Target: an F-box domain-containing protein from Brassicaceae.

Target sequence: MASSSSPPSVNWAELPAELISLILIRLTTVEILNNAQKVCRSWRLVCKQPSMFRKIDMRNNGTVGYFKDKMCRHAVDLSEGGLVEISMEHYGDDRLLSYIAERSSNLRRLRLAMTHPLTSKGFVNAVMKFPLLEDLEIFHGYPGFDLKTIGQSCPLLKTLKLNRPFLTSPVKYDDEALAIAETMPNLRHLELFGNRLTNSGLNAILDNCLHLEHLDIRRCFNIHLVRDLEKRCSERIRDFKRPDDSTADSSYHVTSDTDSSEEDDDFCSDDSDDNAYYLLE

Starting minibinder sequence: KKKTRAELLAEAERLEKKVDKSFFRYDKLKAQKGDSPATKKQAKKVRKQMKKLAKLYSKKVAKKLKGKSVQEQMDIVKDANWELEQRQ

Folding the sequences together gives this model.
Amino acid sequence: MASSSSPPSVNWAELPAELISLILIRLTTVEILNNAQKVCRSWRLVCKQPSMFRKIDMRNNGTVGYFKDKMCRHAVDLSEGGLVEISMEHYGDDRLLSYIAERSSNLRRLRLAMTHPLTSKGFVNAVMKFPLLEDLEIFHGYPGFDLKTIGQSCPLLKTLKLNRPFLTSPVKYDDEALAIAETMPNLRHLELFGNRLTNSGLNAILDNCLHLEHLDIRRCFNIHLVRDLEKRCSERIRDFKRPDDSTADSSYHVTSDTDSSEEDDDFCSDDSDDNAYYLLE
Amino acid sequence: KKKTRAELLAEAERLEKKVDKSFFRYDKLKAQKGDSPATKKQAKKVRKQMKKLAKLYSKKVAKKLKGKSVQEQMDIVKDANWELEQRQ
């Protein structure tokens, strides 16, 4: 076989795998799976290495993506059990969470923002399978989870964020605060945005979470910071957000969508034989 | 005039983005206001969009939507989207 080669300019396909990896580690999961793996065969092989999927984040610059859970499942498969951090924003449900839990016992950070509604049972059953969990964040308006079971199952928790910006009920409810106080004494960072806890629940947390450095209780309207409680929080907590503090620095505001698109409107498609093609037939 | 497969895929992608946005608004409204009139209005909007999208996938998918909650319908269209991506 004759081989005649001119000295070629360096190109992306000829980079050593180590350099390809250094480039790829800077990309998001979406960029890896949609773009980088399609460059050439050598890039595809590096993109499929489990080390590329220690962290899964498919926020894609805030694009809404309830259809992205399939890409998430694929990335979890490619991680081969090595997943350490996952952030799901605008997608995910009980089934996806169960899928991750069955395959990712080394998970240390879980973020669920604006997912499909999770059942309390489905959420707790999944989180019990993450004994190494250090950081748990939920941003949505669902009521109560069994935090006692979660705290008992995840003894390494240092950060807990249970943010419910859309909950408006005035009902007083301390069960979550008491569960945190009982089972999560090593918390350093706690966010309970929009929580129904009272002064009693807050005092229980302060009594038992002695390492707390960050506390956000914005929109916790059943808390009334009297002089002693205010002093207690401000002296103990390095970063303290009070019930009435500004929310301008958060994504908790309601985003109005003024695009009432006329494109989706008035055609009730009648069941007729004039549909020529279907994507799944 | 009948659309090509490429045109149908582009239309499905466009509708998927609309369904995503509409379902996000529905989910926020339901969490904030329960089954209020605003939530019910948004539910009707997203159901209509999911029905339109499901008809691009197949008659079978569209029929599965009948009698289902908004969330069950979303699960059905997500499963259909997954099946379509597997065929690429």
């Amino acid at each position: 076989m004759a081989s005649s080669s001119s000295p070629p300019s360096v190109n992306w396909a000829e980079l050593p795998a180590e350099l390809i990896s250094l480039i790829l580690i800077r990309l998001t999961t979406v960029e890896i799976l949609n773009n980088a793996q399609k460059v050439c065969r050598s890039w595809r092989l590096v993109c499929k290495q489990p080390s590329m999927f220690r962290k899964i984040d498919m926020r894609n610059n805030g694009t809404v993506g309830y259809f992205k859970d399939k890409m998430c499942r694929h990335a979890v498969d490619l991680s081969e059990g090595g997943l350490v951090e996952i952030s799901m924003e605008h997608y995910g449900d009980d089934r996806l969470l169960s899928y991750i839990a069955e395959r990712s016992s080394n998970l240390r950070r879980l973020r669920l923002a604006m997912t499909h509604p999770l059942t309390s049972k489905g959420f707790v059953n999944a989180v019990m399978k993450f004994p190494l969990l250090e950081d748990l964040e939920i941003f949505h308006g669902y009521p109560g989870f069994d935090l006692k079971t979660i705290g008992q199952s995840c003894p390494l928790l240092k950060t807990l964020k249970l943010n419910r910006p859309f909950l408006t009920s005035p009902v007083k409810y301390d069960d979550e605060a008491l569960a945190i106080a009982e089972t999560m004494p090593n918390l350093r960072h706690l966010e309970l945005f929009g929580n129904r806890l009272t002064n009693s629940g807050l005092n229980a947390i302060l009594d038992n979470c002695l390492h707390l450095e960050h506390l956000d209780i914005r929109r916790c309207f059943n808390i009334h910071l009297v002089r002693d409680l205010e002093k207690r929080c401000s002296e103990r907590i390095r970063d303290f957000k009070r019930p009435d503090d500004s929310t301008a620095d958060s994504s908790y505001h309601v985003t109005s969508d003024t695009d009432s698109s006329e494109e989706d409107d008035d055609f009730c498609s009648d069941d007729s034989d004039d549909n020529a093609y279907y994507l799944l037939e | 005039k009948k659309k090509t497969r490429a045109e149908l895929l582009a239309e499905a992608e466009r509708l998927e983005k609309k369904v995503d946005k509409s379902f996000f608004r529905y989910d926020k409204l339901k969490a904030q206001k329960g089954d209020s009139p605003a939530t019910k209005k948004q539910a009707k909007k997203v159901r209509k969009q999911m029905k339109k999208l499901a008809k691009l996938y197949s008659k079978k998918v569209a029929k599965k939507l009948k009698g289902k909650s908004v969330q069950e319908q979303m699960d059905i269209v997500k499963d259909a989207n997954w099946e379509l991506e597997q065929r690429q």

All structures and effects on binding described here were computational predictions, not measurements.

## Variant 1: E85Y

E85Y was predicted to bind far more tightly than the starting design and became the working design. E85, in binder helix 4, had no consistent target partner. The tyrosine lay against target K70, M71 and H74 and hydrogen bonded to H74, so its ring probably helped by covering more of that helix. The binder also shifted: its E16 formed a salt bridge with target K70, its F24 reached target V64 and Y66, and its K78 left Y66.

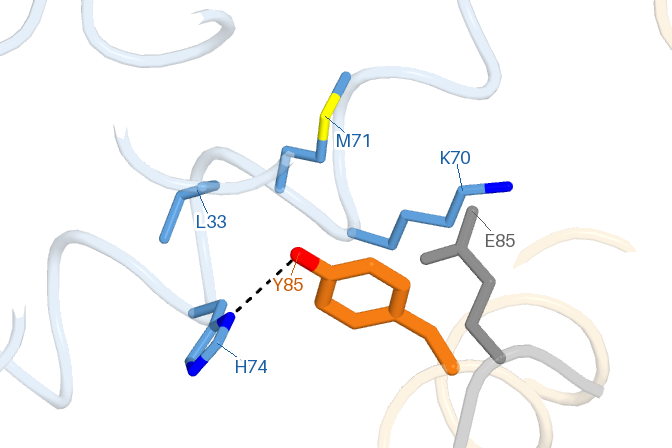
Binder mutation E85Y, with the old side chain in gray, the new one in orange and target L33, K70, M71 and H74 in blue. Here and below, any dashes link polar atoms that lie close in one sampled model; the text goes by what most predictions agree on, which may be fewer bonds.

## Variant 2: K18I+F24M

With K18I+F24M, predicted affinity was lower, and neither mutation was kept. In binder helix 1, K18 had only grazed target D264, and isoleucine found no lasting contact. The binder's F24 ring had touched target V64, Y66, S256 and T258, of which methionine retained only V64. Lost ring coverage was a plausible cause, although removing a lysine near an acidic stretch of the target may also have mattered.

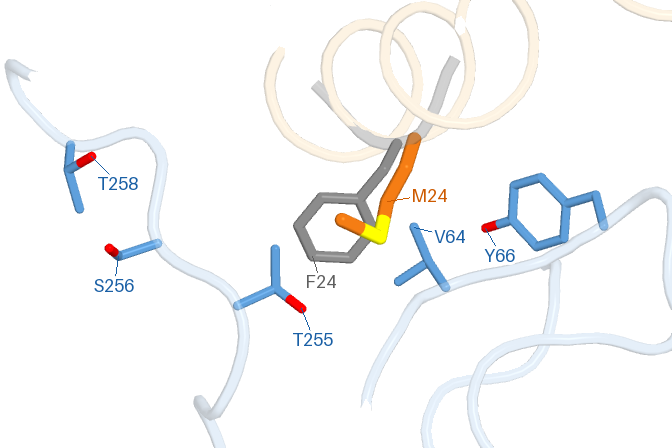
Binder mutation F24M with target V64, Y66, T255, S256 and T258.

## Variant 3: D27G+K78M

D27G+K78M strengthened the modelled interaction, and both mutations joined E85Y in the working design. In binder helix 4, K78 had touched target F67 and formed salt bridges with D69 and D93. Methionine gave up those bridges and settled against target Y66, F67 and K70, where a flexible nonpolar chain likely suited the aromatic rings.

In helix 1, D27G removed a hydrogen bond to target H116 and left only a faint contact with P117. The binder moved again, bringing its K17, F24 and A31 onto target V64, H116 and P117, respectively, while its E16 lost the salt bridge to target K70. The gain could not be assigned to either mutation alone.

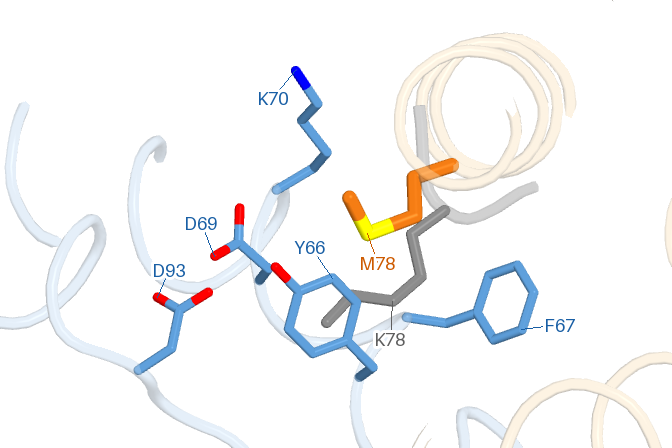
Binder mutation K78M with target Y66, F67, D69, K70 and D93.

## Variant 4: G27N+Y85E

The predicted effect of G27N+Y85E was positive, so the working design now carried N27, M78 and the original E85. Asparagine restored a hydrogen bond to target H116 without the charge of the starting aspartate. Binder Y85 had by then moved to target L33, N34, Q37 and M71, and glutamate traded those contacts for a hydrogen bond from its own backbone to target K38. The once valuable tyrosine may have become dispensable in the shifted pose, or N27 may have outweighed its loss.

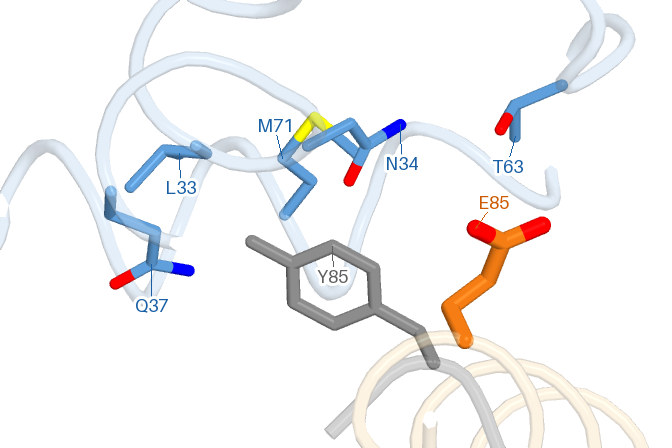
Binder mutation Y85E with target L33, N34, Q37, T63 and M71.

## Variant 5: E16W+L53A

E16W+L53A was predicted to weaken binding greatly and was dropped. Binder E16 in helix 1 and L53 in helix 2 had both rested against target F67. The variant could not be placed reliably on the target, so its contacts were unknown. Adding a bulky ring on one side of F67 while trimming a leucine on another may have spoiled the fit around it.

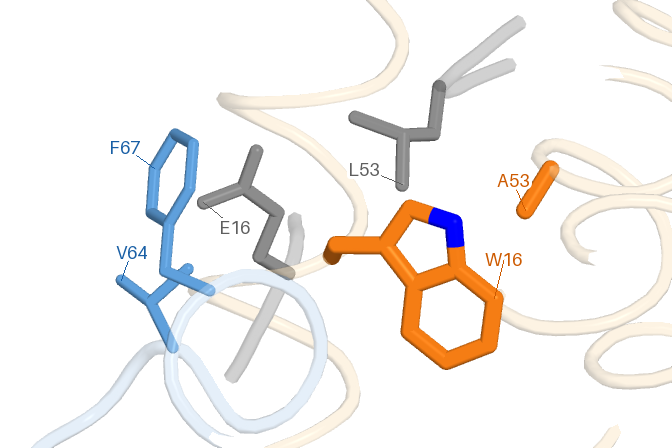
Binder mutations E16W+L53A with target V64 and F67.

## Variant 6: E16M+N81M

E16M+N81M made the modelled interaction much weaker, leaving the working design unchanged. Binder M16 touched target V64 instead of F67, while position 81 in helix 4 stayed on F67. Binder V19 and L53 also lost F67, and D20 lost target G65. New contacts, including one from binder W82 to F67, evidently did not compensate. The pattern suggested that the pocket holding F67 had been disturbed, even though both new side chains were more hydrophobic.

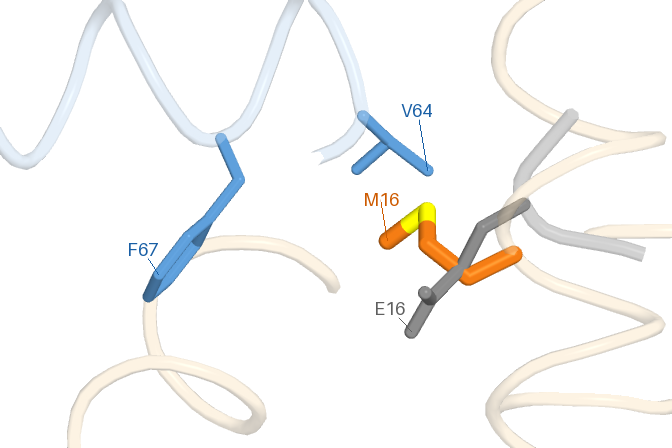
Binder mutation E16M with target V64 and F67.

## Variant 7: K1H+L9F

K1H+L9F left predicted affinity about the same and was not adopted. The binder's first residue had no stable contact with the target as either lysine or histidine. In helix 1, F9 leaned on target L279 just as L9 had, suggesting that leucine already supplied enough nonpolar surface there.

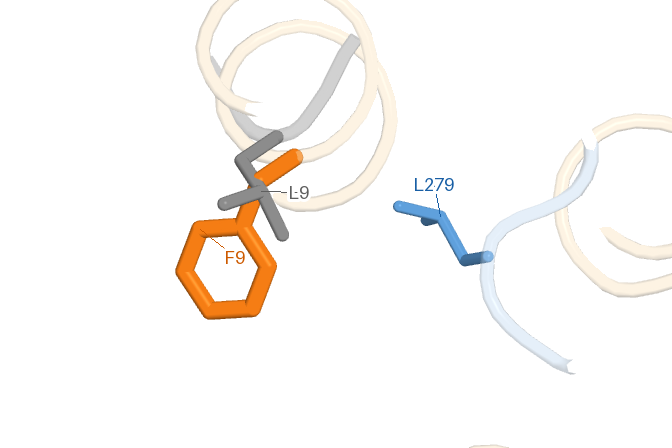
Binder mutation L9F with target L279.

## Variant 8: E16A+D20S

E16A+D20S was predicted to bind far more weakly and was discarded. Binder A16 still touched target F67. Binder D20, a turn further along helix 1, had lain against the target loop at V64 and G65 and hydrogen bonded to the backbone of Y66, whereas serine contacted only F67. The shorter side chain probably could not anchor that backbone, but E16A may have shared responsibility.

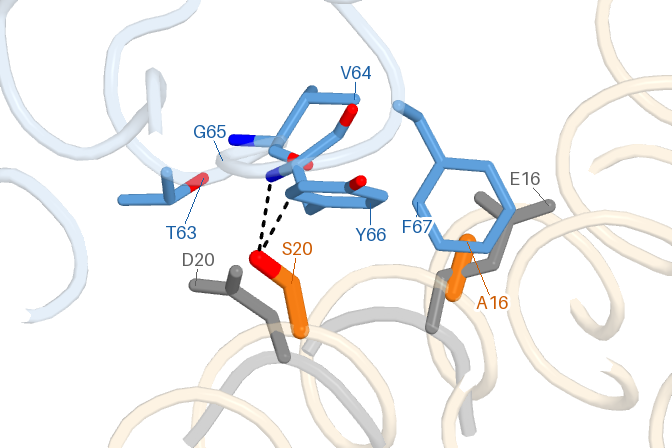
Binder mutations E16A+D20S with target T63, V64, G65, Y66 and F67.

## Variant 9: K3D+N81K

The predicted effect of K3D+N81K was neutral, and the working design stood. Near the binder's N terminus, K3 had just brushed target Y277, and aspartate made no regular contact. Binder K81 met target F67 as N81 had. Lysine's long hydrocarbon stem can lie along a ring while its charge points away, which may explain the tolerance.

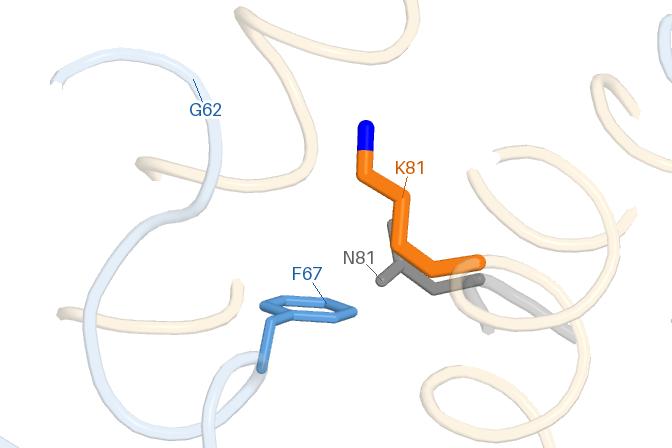
Binder mutation N81K with target G62 and F67.

## Variant 10: S58T

S58T made no appreciable difference to the modelled interaction and was not kept. In the loop between binder helices 2 and 3, serine had made marginal contact with target Y278 and L280. Threonine, with its extra methyl group, sat more fully against target L280 and E281, but the closer contact brought no predicted gain.

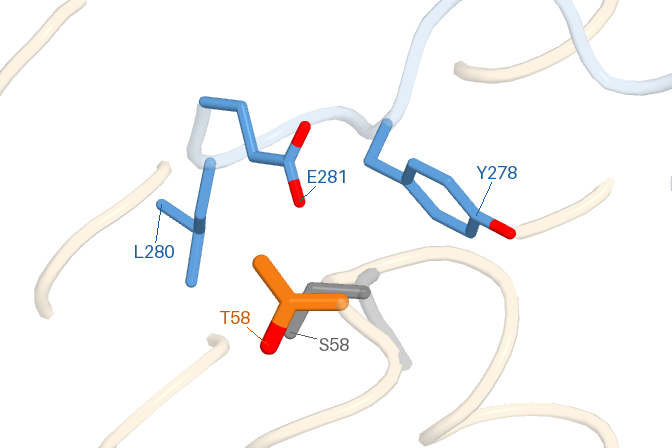
Binder mutation S58T with target Y278, L280 and E281.

## Variant 11: R5W+F24L

R5W+F24L was predicted to bind about as tightly as the working design, which was retained. Early in binder helix 1, tryptophan kept the arginine's contact with target L279 but lost its hydrogen bond to that residue's backbone. Binder L24 lay against target H116 as F24 had, and binder W82 gained target L33. Either the hydrogen bond contributed little or other changes offset its loss.

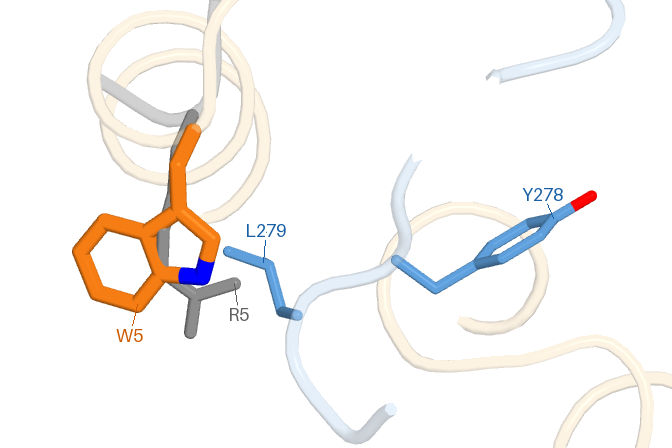
Binder mutation R5W with target Y278 and L279.

## Variant 12: E16A+N81D

For E16A+N81D, predicted affinity was much lower, and the pair was set aside. Both new residues still touched target F67, but binder D20 lost target G65 and its hydrogen bond to the Y66 backbone, and binder F23 came off Y66. Binder F24 gained target M114 and T115. A shortened side chain at 16, a negative charge beside the F67 ring, or both may have unseated helix 1.

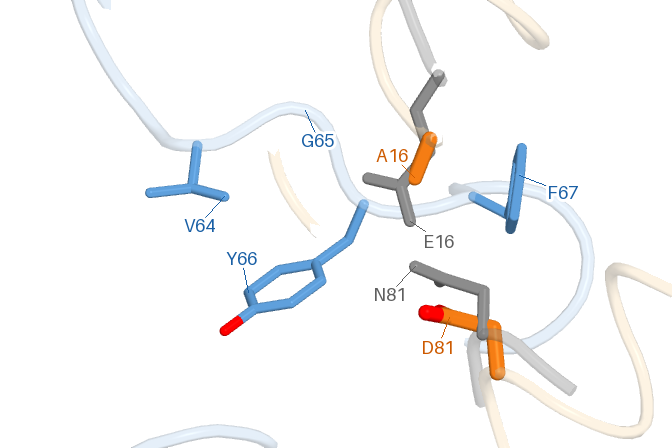
Binder mutations E16A+N81D with target V64, G65, Y66 and F67.

## Variant 13: E16M+N81E

E16M+N81E had a strongly negative predicted effect and was not carried forward. Both original binder residues had bordered target F67, and the variant gave no dependable binding geometry from which to read new contacts. Every variant that replaced E16 had fared much worse, whatever the accompanying mutation. This pointed to the glutamate as important, although it was never changed alone and its contact with F67 did not explain why.

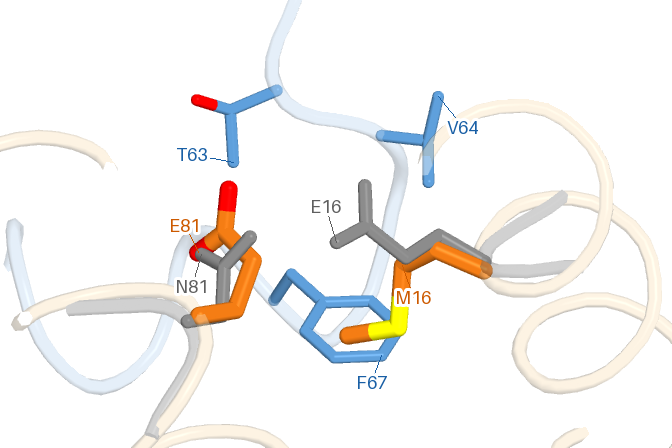
Binder mutations E16M+N81E, overlaid on the working design's pose, with target T63, V64 and F67.

## Variant 14: L56I

With L56I, the modelled interaction was essentially unchanged, so leucine stayed. This residue in binder helix 2 formed a main-chain hydrogen bond with the main chain of target L279. Isoleucine preserved the bond and added some contact with L279. The result was consistent with an interaction that depended more on the backbone than on side-chain branching.

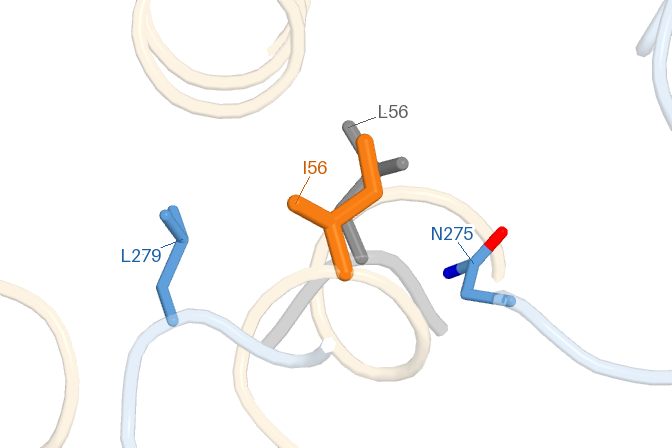
Binder mutation L56I with target N275 and L279.

## Variant 15: D20N+K21D

D20N+K21D was predicted to weaken binding sharply and was rejected. Binder D20 had held the backbone of target Y66, while binder K21 had only skimmed target D257. The variant's position on the target was too uncertain to assign contacts. Asparagine may have been a poorer hydrogen bond acceptor than the charged aspartate, and D21 may have been repelled by D257; the two effects could not be separated.

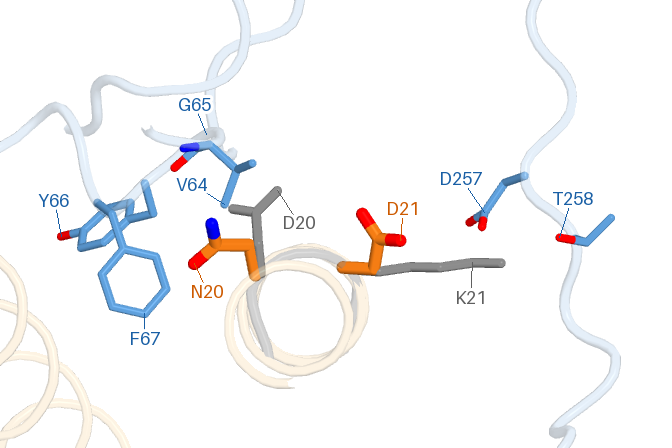
Binder mutations D20N+K21D, overlaid on the working design's pose, with target V64, G65, Y66, F67, D257 and T258.

## Variant 16: F24Y+E85R

After F24Y+E85R, predicted affinity held roughly level, and neither mutation was taken up. Binder Y24 met target H116 as phenylalanine had, with no new bond from its hydroxyl. Binder R85 kept the hydrogen bond to target K38. That bond came from the binder's backbone, which probably explained why reversing the charge was tolerated.

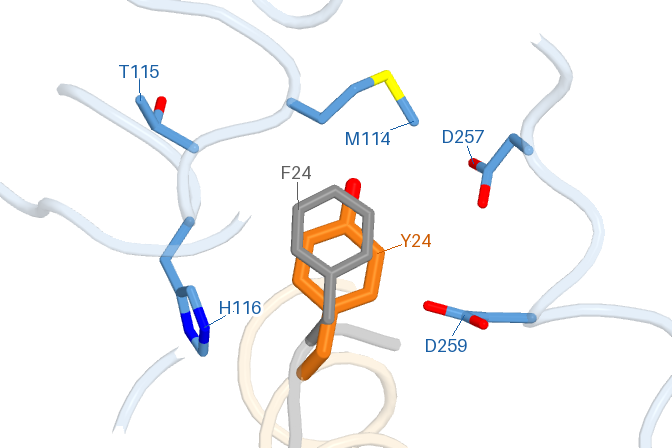
Binder mutation F24Y with target M114, T115, H116, D257 and D259.

## The resulting design and what the predictions favored

The best design overall was variant 4, which differed from the start by D27N+K78M. It was predicted to bind far more tightly than the starting design, and its interface was modelled with confidence.

Final sequence: KKKTRAELLAEAERLEKKVDKSFFRYNKLKAQKGDSPATKKQAKKVRKQMKKLAKLYSKKVAKKLKGKSVQEQMDIVMDANWELEQRQ

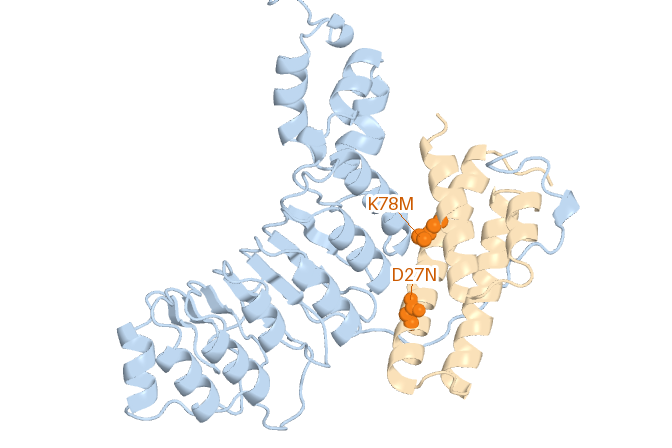
The whole final complex, with the target in pale blue, the binder in pale orange and the side chains changed by D27N+K78M as orange spheres.

The predictions favored a binder that enclosed target Y66 and F67 with mostly nonpolar side chains, here V19, F23, L53, M74, V77 and M78. Beside these, they favored glutamate at binder position 16 and an aspartate at 20 bonded to the target's backbone. Methionine at 78 and asparagine at 27, bonded to target H116, were beneficial as a pair. A second patch held the target's C-terminal tail, through nonpolar contacts from binder L8, L9 and L84 and backbone hydrogen bonds from L56 and Y57.

In the final pose, the predictions tolerated tryptophan at binder position 5, phenylalanine at 9, leucine or tyrosine at 24, isoleucine at 56, threonine at 58, lysine at 81 and arginine at 85, without rewarding them. They argued most consistently against replacing binder E16 or D20, though that evidence came entirely from paired mutations. L53A, K21D and methionine or an acidic residue at 81 appeared only in those same pairs and remained suspect, as did K18I+F24M from the earlier pose. Preserving the fit around target V64 to F67 appeared to matter more than adding contacts along the tail.